# A nanobody interface with a peptidyl-prolyl cis-trans isomerase

A tyrosine on a helix stands out in this site on a peptidyl-prolyl cis-trans isomerase from Passeriformes, offering a nanobody both an aromatic face and a hydroxyl group. All structures here are computed rather than measured, as is every gain, loss or lack of change in binding.

Target: MAVLLETTAGDLVIDLYTEERPQACLNFLKLCKVKYYNYCLIHHVQQDFIIQTGDPTGTGHGGESIFRQLYGDQARYFEAEKVPRIRHKKKGTVSMVNNGSDQHGSQFLITTGENLDYLDGVHTVFGEVTEGLDVLNTINETFVDKDFIPYQDIRINHAVILDDPFDDPPALVKSCSSLILIKVCL

Starting nanobody: QVQLQESGGGLVQAGGSLRLSCAASRSISSFAALNWYRQPPGMQRELVATILSSGDIDYADSVKGRFTISRDRARNTVYLQMNSLKPEDTGVYYCNAYEVSPGIVRLRDYWGQGTQVTVSS

A model of the two together, with the target as the first chain:
Amino acid sequence: MAVLLETTAGDLVIDLYTEERPQACLNFLKLCKVKYYNYCLIHHVQQDFIIQTGDPTGTGHGGESIFRQLYGDQARYFEAEKVPRIRHKKKGTVSMVNNGSDQHGSQFLITTGENLDYLDGVHTVFGEVTEGLDVLNTINETFVDKDFIPYQDIRINHAVILDDPFDDPPALVKSCSSLILIKVCL
Amino acid sequence: QVQLQESGGGLVQAGGSLRLSCAASRSISSFAALNWYRQPPGMQRELVATILSSGDIDYADSVKGRFTISRDRARNTVYLQMNSLKPEDTGVYYCNAYEVSPGIVRLRDYWGQGTQVTVSS
């Protein structure tokens, strides 16, 4: 199960742990399918630690799960999947960002350092970068301000699904074509 | 905002034991990692032991089998049991905690003021 992120810095391929993280992977794949991530900023870059993205507002405070679109405002976030444990051992580990209540929306991080074991149990691993580690290194080296915000924008142009094992919910099919235009303008 | 206070240091003969304590001003369950470092005289601070929020523990090779890190969540205290002490274990021992924020992810660390351990031959 893989997604291609076509970024302004180059392409990244992310393999998903669909068996270990069925909810996080479903959320991520369906958000890609409805073009929710298109043109999202990589809004924070911390050298040799993480990059953070997946917020259409670009602020680090926004984003929501696919389940809000399907089930309404009370499903804006979904509960973190903590079992089995998957560690932040290698560069290119991909994790859902904890919103402060052990829940996830749309934001994810990619590690640019190794042996970040202190992230385990805080942010939830759901995948890994398998192609484009050189692109990840380029992003890692970008110039940032004191708050780790890149001086020059880096964006996810497209998130392309290479294999999706989940059936689409009926509500998703109806909404798929319109979400890109709305999210890009924000 | 977070205060860490070490205690239990002192002078001990080689082969002896000491137990260091680190009291935290807030719940130690909120930290992603709790660490002990030491600074030998005239040398750089070095990691001695780590306990992660998961319960995973790791030690520097120089102290494996002799030192034990533990925690008491009810007392907000981290311990370092040091057995079979050697003169090269002499130094200032520091308690350290890592915090990983949710939302806009940040790594923050906090340090105690240190406690002196002196191992005489």
């Amino acid at each position: 199960m893989a997604v291609l992120l076509e970024t302004t810095a180059g392409d990244l391929v992310i393999d998903l742990y669909t068996e270990e993280r069925p909810q996080a992977c479903l959320n991520f794949l369906k958000l890609c399918k409805v073009k929710y991530y298109n043109y999202c900023l990589i809004h924070h870059v911390q050298q040799d630690f993480i990059i953070q993205t997946g917020d259409p507002t670009g602020t680090g405070h926004g984003g929501e799960s696919i389940f809000r679109q399907l089930y309404g405002d009370q499903a804006r976030y979904f509960e973190a999947e903590k079992v089995p444990r998957i560690r932040h051992k290698k560069k290119g580990t991909v994790s859902m960002v904890n919103n402060g209540s052990d829940q996830h929306g749309s934001q994810f991080l990619i590690t640019t350092g190794e042996n970040l074991d202190y992230l385990d149990g805080v942010h939830t691993v759901f995948g890994e970068v398998t192609e484009g580690l050189d692109v990840l290194n380029t992003i890692n080296e970008t110039f940032v301000d004191k708050d780790f915000i890149p001086y020059q924008d880096i964006r996810i142009n497209h998130a392309v699904i290479l294999d999706d094992p989940f059936d689409d919910p009926p509500a998703l099919v109806k909404s798929c074509s319109s979400l890109i235009l709305i999210k890009v303008c924000l | 905002q977070v205060q860490l206070q070490e205690s239990g240091g002192g002078l001990v003969q080689a082969g002896g034991s000491l137990r260091l304590s680190c009291a935290a001003s807030r719940s130690i369950s909120s930290f992603a990692a709790l660490n002990w470092y030491r600074q030998p005289p005239g040398m750089q601070r070095e990691l001695v032991a780590t306990i992660l929020s998961s319960g995973d523990i790791d030690y520097a090779d120089s102290v494996k089998g002799r030192f034990t890190i533990s925690r008491d969540r009810a007392r907000n205290t981290v311990y370092l049991q040091m057995n079979s002490l050697k003169p090269e274990d002499t130094g200032v021992y520091y308690c350290n905690a890592y915090e990983v924020s949710p939302g806009i992810v940040r790594l923050r660390d906090y340090w105690g003021q240190g406690t002196q351990v002196t191992v005489s031959s």

The binder's CDR3 initially reaches from that tyrosine, target Tyr118, across target Phe49 and His123, while CDR2 meets target Arg85 and Arg87. Each step edits the working design, the best binder so far, and is compared with it.

## CDR3 and CDR1 around the target's aromatic residues

Step 1 concerns asparagine in place of Leu107 in CDR3. It greatly helps predicted binding and is carried forward. Leucine rests against target Phe49 and Tyr118; asparagine keeps the former contact and hydrogen-bonds to the tyrosine, suggesting that a polar group suits this spot. The pose also shifts, bringing binder Tyr37 into a hydrogen bond with target Asp117.

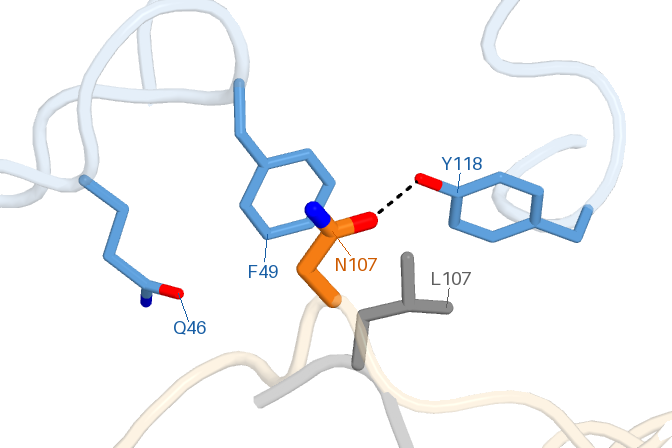
Asparagine (orange) in place of Leu107 (gray), with target Gln46, Phe49 and Tyr118 in blue. In every panel, a dashed line is a polar contact in that particular model; the text counts only contacts that most of the models share.

If step 2 introduces tryptophan in place of Leu34 in CDR1 and arginine in place of Asn107, we see much looser predicted binding. Leu34 has no stable target contact, while Asn107 engages target Phe49 and Tyr118. The variant cannot be placed reliably on the target, so contacts cannot explain the loss.

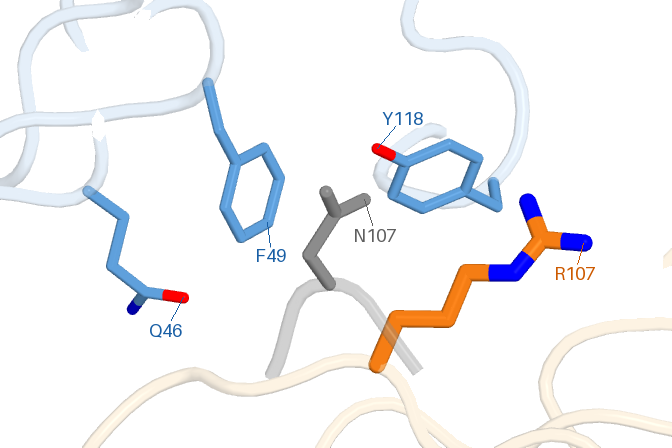
Arginine in place of Asn107, with target Gln46, Phe49 and Tyr118.

From what the model says, step 3, leucine in place of Ala32 and threonine in place of Asp58, likely diminishes binding sharply. Leucine extends alanine's CDR1 contact with target Val122 to target Asn98 and Gly100. In CDR2, threonine gives up salt bridges to target Arg85 and Arg87, and binder Asp56 nears the like-charged target Asp102. Either edit could be responsible.

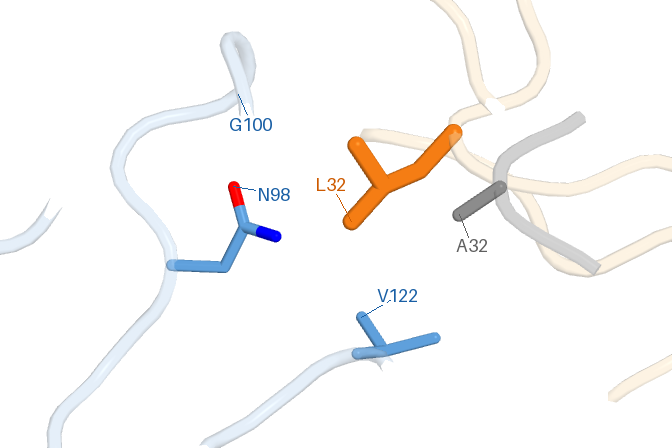
Leucine in place of Ala32, with target Asn98, Gly100 and Val122.

In step 4, serine in place of Ala33 and proline in place of Asp109 make the binder superior in predicted binding, and both are kept. In CDR1, alanine grazes target Val122, and serine also brushes target Tyr118. In CDR3, proline packs against that tyrosine, which aspartate scarcely reaches. Proline rings often suit aromatic faces, although the edits' contributions cannot be separated.

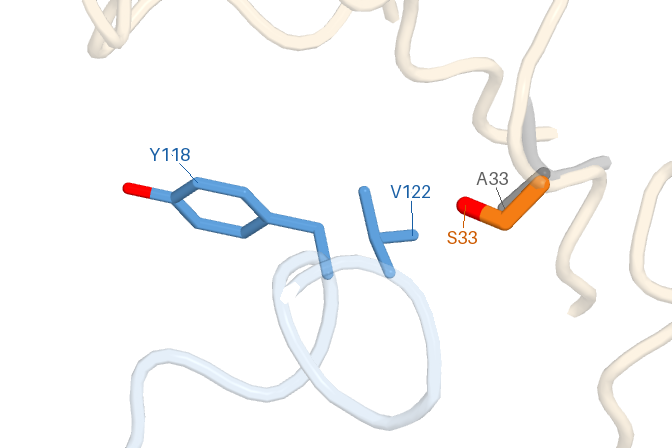
Serine in place of Ala33, with target Tyr118 and Val122.

The step 5 variant, with glutamine in place of Tyr98, is predicted to underperform the working design badly. This CDR3 tyrosine lies against target Tyr118, Leu119 and Val122, a patch that glutamine only skims. A flexible amide probably cannot cover this hydrophobic surface as a ring does.

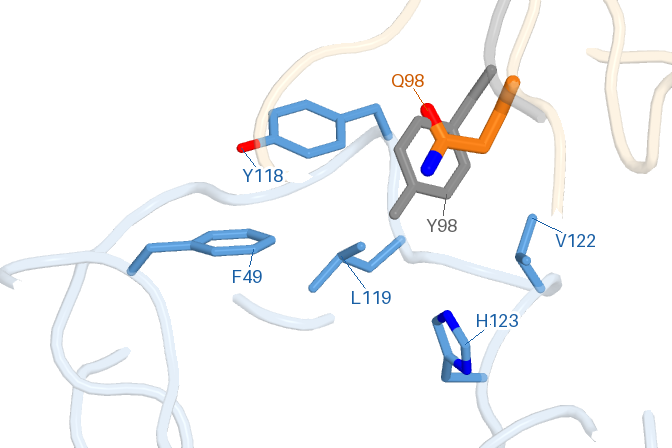
Glutamine in place of Tyr98, with target Tyr118, Leu119 and Val122.

Step 6 again puts tryptophan in place of Leu34 and arginine in place of Asn107. Per the model, this probably boosts affinity, and both edits join the working design. Position 34 still lacks a stable target contact. Arginine retains asparagine's packing against target Phe49, hydrogen-bonds to the backbone of target Gln47, and bonds through its own backbone to target Tyr118. The binder differs from that of step 2 only by Ser33 and Pro109, so these neighbors may help accommodate the pair.

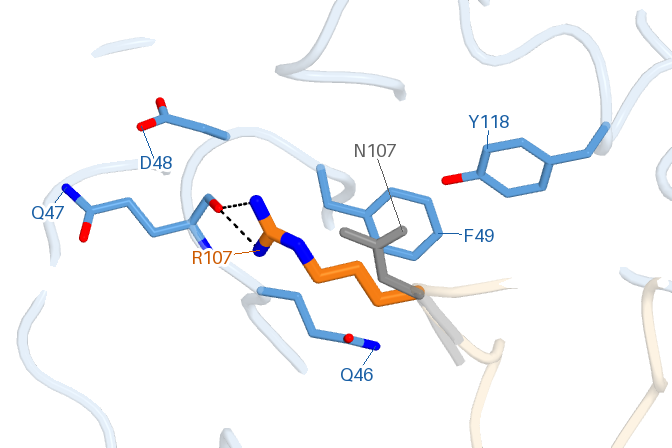
Arginine in place of Asn107, with target Gln47, Phe49 and Tyr118.

Consider step 7, leucine in place of Arg107. It severely hurts predicted binding. Leucine meets target Phe148, abandoning arginine's contacts with target Gln47, Phe49 and Tyr118. Together with step 1, this suggests that hydrogen bonding serves the position better than hydrophobic packing alone.

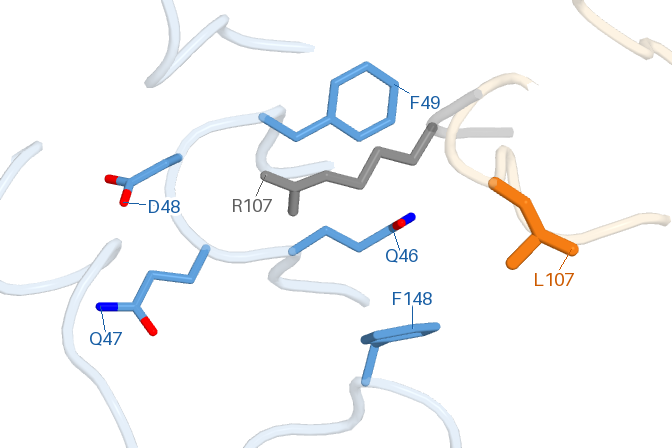
Leucine in place of Arg107, with target Gln47, Phe49 and Phe148.

## CDR2 and the central stretch of CDR3

If step 8 introduces tyrosine in place of Leu52, modelled binding loosens. This CDR2 leucine sits against target Lys82 and Gly121. Tyrosine trades the lysine for target Arg85 and hydrogen-bonds to the backbone of target Asp120, while binder Asp56 also loses the lysine. The new bond apparently does not repay the disturbed packing.

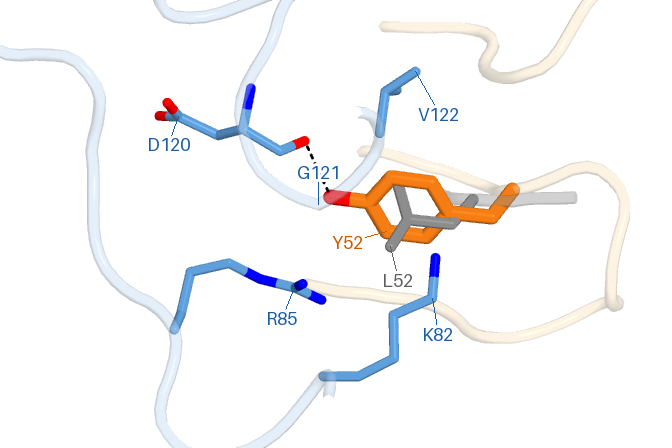
Tyrosine in place of Leu52, with target Lys82, Arg85, Asp120 and Gly121.

According to the model, step 9, asparagine in place of Ser53 and leucine in place of Gly103, likely diminishes binding. Position 53 in CDR2 loses a faint contact with target Asp102. In CDR3, where glycine only skims the surface, leucine makes backbone hydrogen bonds to target Gln52 and Asn98. However, the pose shifts and binder Tyr37 leaves target Asp117, which may outweigh those gains.

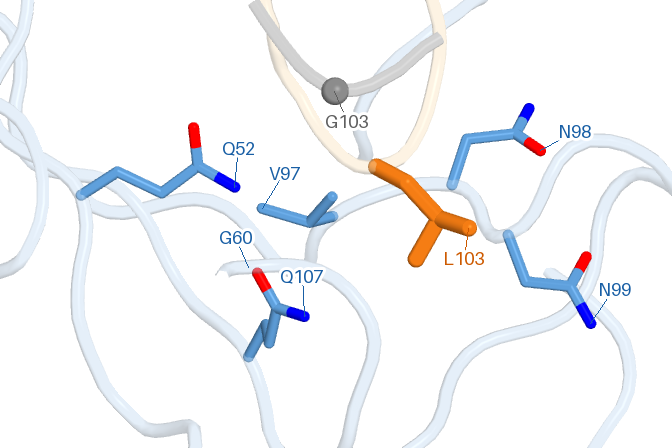
Leucine in place of Gly103, with target Gln52, Asn98 and Asn99 and the old binder laid onto the new pose.

In terms of predicted binding, step 10, tyrosine in place of Asp58, leaves the binder on par with the working design and is not adopted. Tyrosine still leans on target Arg85 but forfeits the salt bridges to it and to target Arg87. Charge pairing here seems dispensable, at least when packing remains.

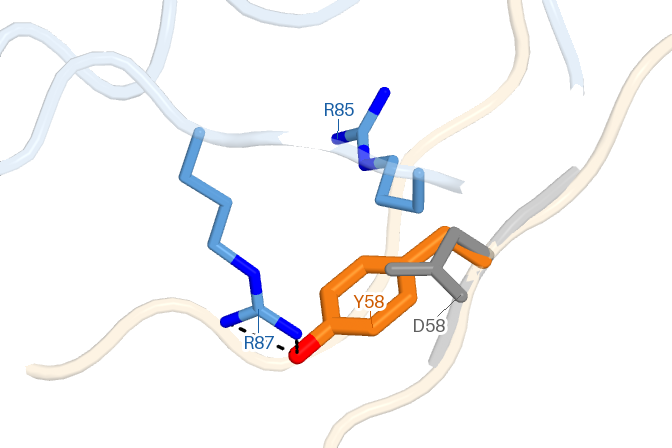
Tyrosine in place of Asp58, with target Arg85 and Arg87.

The step 11 variant, with glutamate in place of Tyr98, falls far below the working design in computed binding. Glutamate keeps contact with target Tyr118 but loses target Leu119 and Val122, and the pose moves. As with glutamine, lost hydrophobic coverage is a plausible cause, perhaps compounded by the charge.

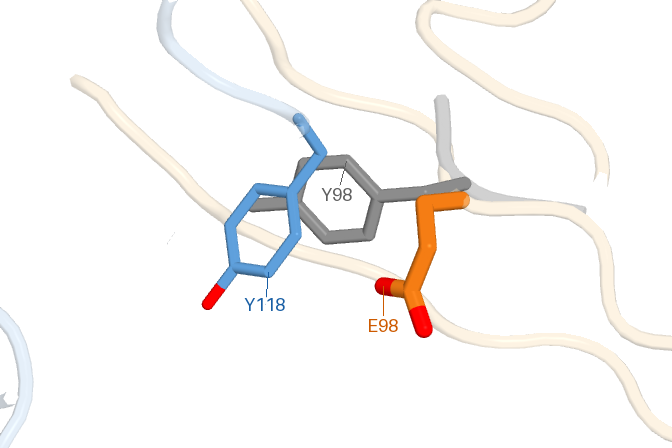
Glutamate in place of Tyr98, with target Tyr118 and the old binder laid onto the new pose.

Per the model, step 12, threonine in place of Ser53 and histidine in place of Arg106, probably leaves affinity about the same, and neither is kept. Threonine loses serine's glancing contact with target Asp102, while histidine, like arginine, merely brushes target Phe49. Such marginal involvement may explain the tolerance.

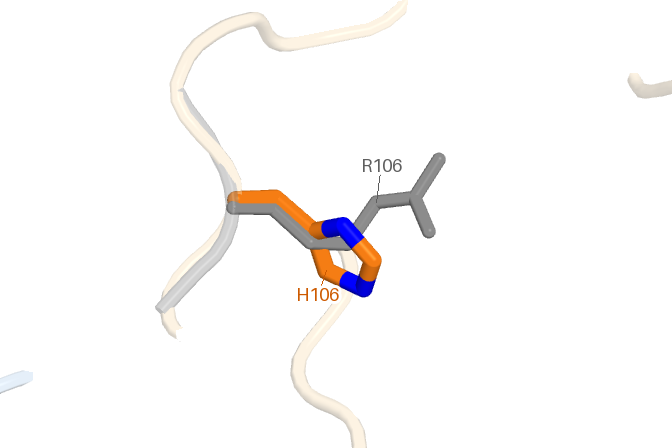
Histidine in place of Arg106, with no target residue near enough to draw.

Step 13 brings valine in place of Leu52 and glutamate in place of Gly103. The pair greatly hurts predicted binding. The shorter valine loses leucine's hold on target Lys82 and Gly121. Glutamate gains backbone hydrogen bonds to target Gln52 and Asn98, but the pose shifts and binder Tyr37 parts from target Asp117, as in step 9. Either edit may contribute.

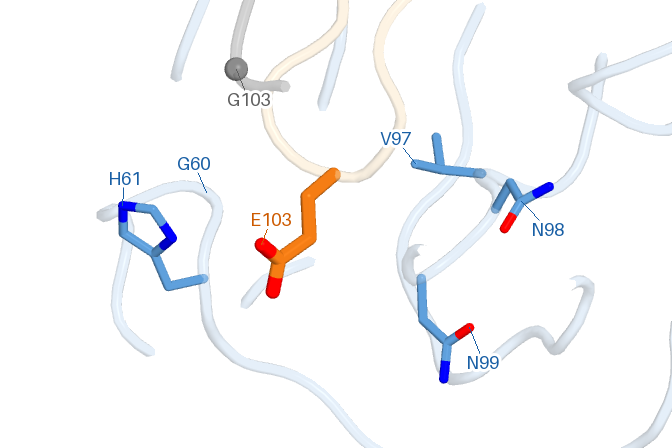
Glutamate in place of Gly103, with target His61, Asn98 and Asn99 and the old binder laid onto the new pose.

If step 14 introduces alanine in place of Leu52 and aspartate in place of Gly103, much looser binding is expected. Aspartate turns glycine's light touch on target His61 into a hydrogen bond, but alanine makes no lasting contact, and binder Val105 loses its backbone bond to target Gln52. Lost CDR2 packing may matter, though it is not isolated here.

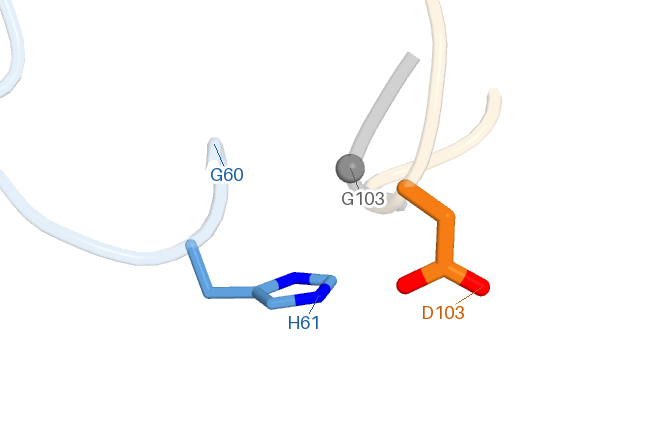
Aspartate in place of Gly103, with target Gly60 and His61.

## The returning strand of CDR3 and the edge of CDR1

The model indicates that step 15, valine in place of Ile104 and isoleucine in place of Pro109, likely weakens binding. Valine, a carbon shorter, retains target His44 but no longer reaches target Phe148. Position 109 still meets target Tyr118, while binder Arg107 loses its bond to target Gln47. Both reduced reach and altered loop shape are possible causes.

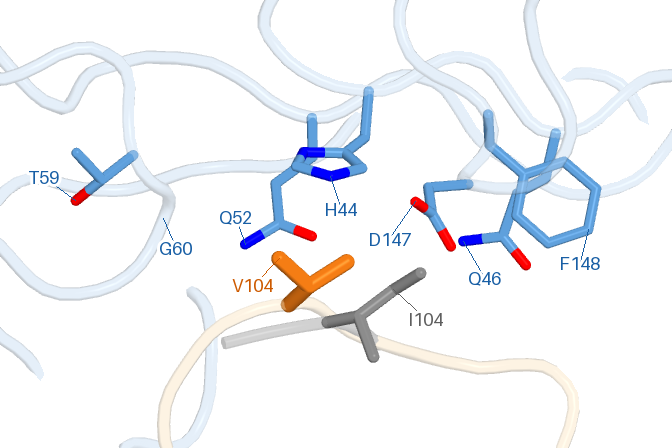
Valine in place of Ile104, with target His44, Gln46 and Phe148.

In step 16, alanine in place of Arg107 and leucine in place of Pro109 make the binder far inferior in predicted binding. Alanine touches target Phe49 and Tyr118 without arginine's hydrogen bonds, and leucine takes over proline's contact with the tyrosine. This fits a need for polar contacts at 107, although losing proline may also count.

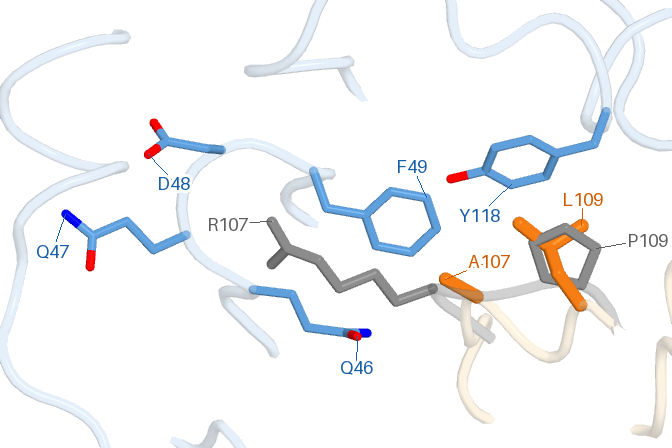
Alanine in place of Arg107 and leucine in place of Pro109, with target Gln47, Phe49 and Tyr118.

The step 17 variant, with aspartate in place of Ser29 and leucine in place of Pro109, underperforms the working design in modelled binding. Position 29 in CDR1 has no stable contact either way. Leucine still meets target Tyr118, but binder Arg107 switches from the backbone of target Gln47 to that of Asp48, and binder Ile104 loses target Phe148. Every replacement of Pro109 accompanies loss of these Gln47 and Phe148 contacts, so its rigidity may organize the loop, though it is never edited alone.

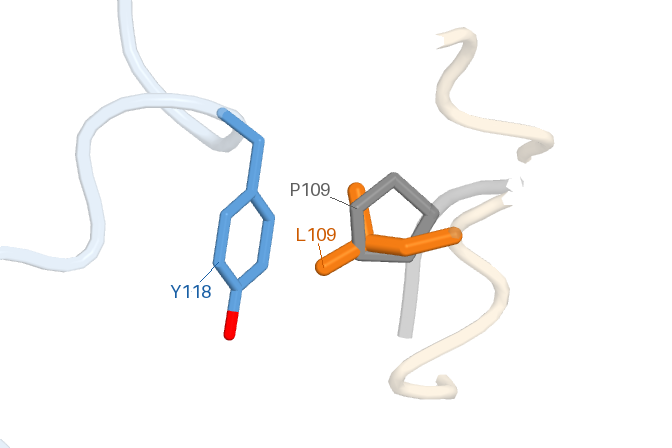
Leucine in place of Pro109, with target Tyr118.

## The whole interface

The best design comes from step 6 and carries Ser33, Trp34, Arg107 and Pro109. Its interface is modelled with confidence, and it is predicted to bind far better than the starting nanobody.

Final nanobody: QVQLQESGGGLVQAGGSLRLSCAASRSISSFASWNWYRQPPGMQRELVATILSSGDIDYADSVKGRFTISRDRARNTVYLQMNSLKPEDTGVYYCNAYEVSPGIVRRRPYWGQGTQVTVSS

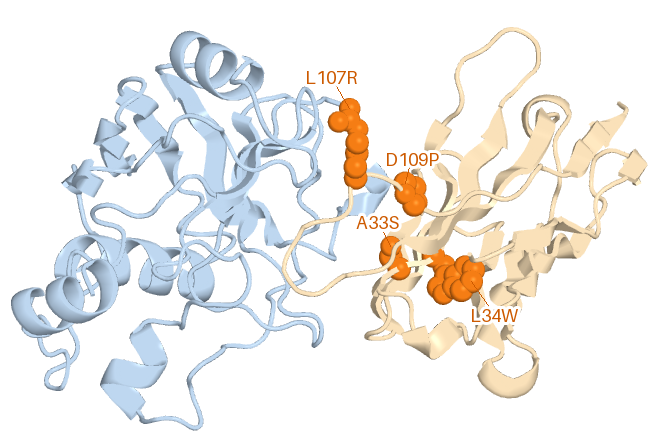
The final complex, with the target pale blue, the binder pale orange and side chains that differ from the start as orange spheres.

The predictions favor an interface carried mainly by CDR3: an aromatic Tyr98 over target Tyr118, Leu119 and Val122, and a hydrogen-bonding residue at binder position 107 beside target Phe49. Asparagine serves there, and arginine with Trp34 does better once Ser33 and Pro109 are present. The favored binder also keeps a medium-sized hydrophobic Leu52 and, on evidence from paired edits, Gly103, Ile104 and Pro109. Binder Val105 sits among target Phe49, Ile50 and His123, and framework Tyr37 bonds to target Asp117, though neither is varied.

Binder positions 53, 58 and 106 tolerate some change. The predictions disfavor glutamine or glutamate at 98, purely aliphatic side chains at 107, tyrosine at 52, and shrinking 52 while enlarging 103. They also caution against gaining a hydrogen bond at the expense of established packing.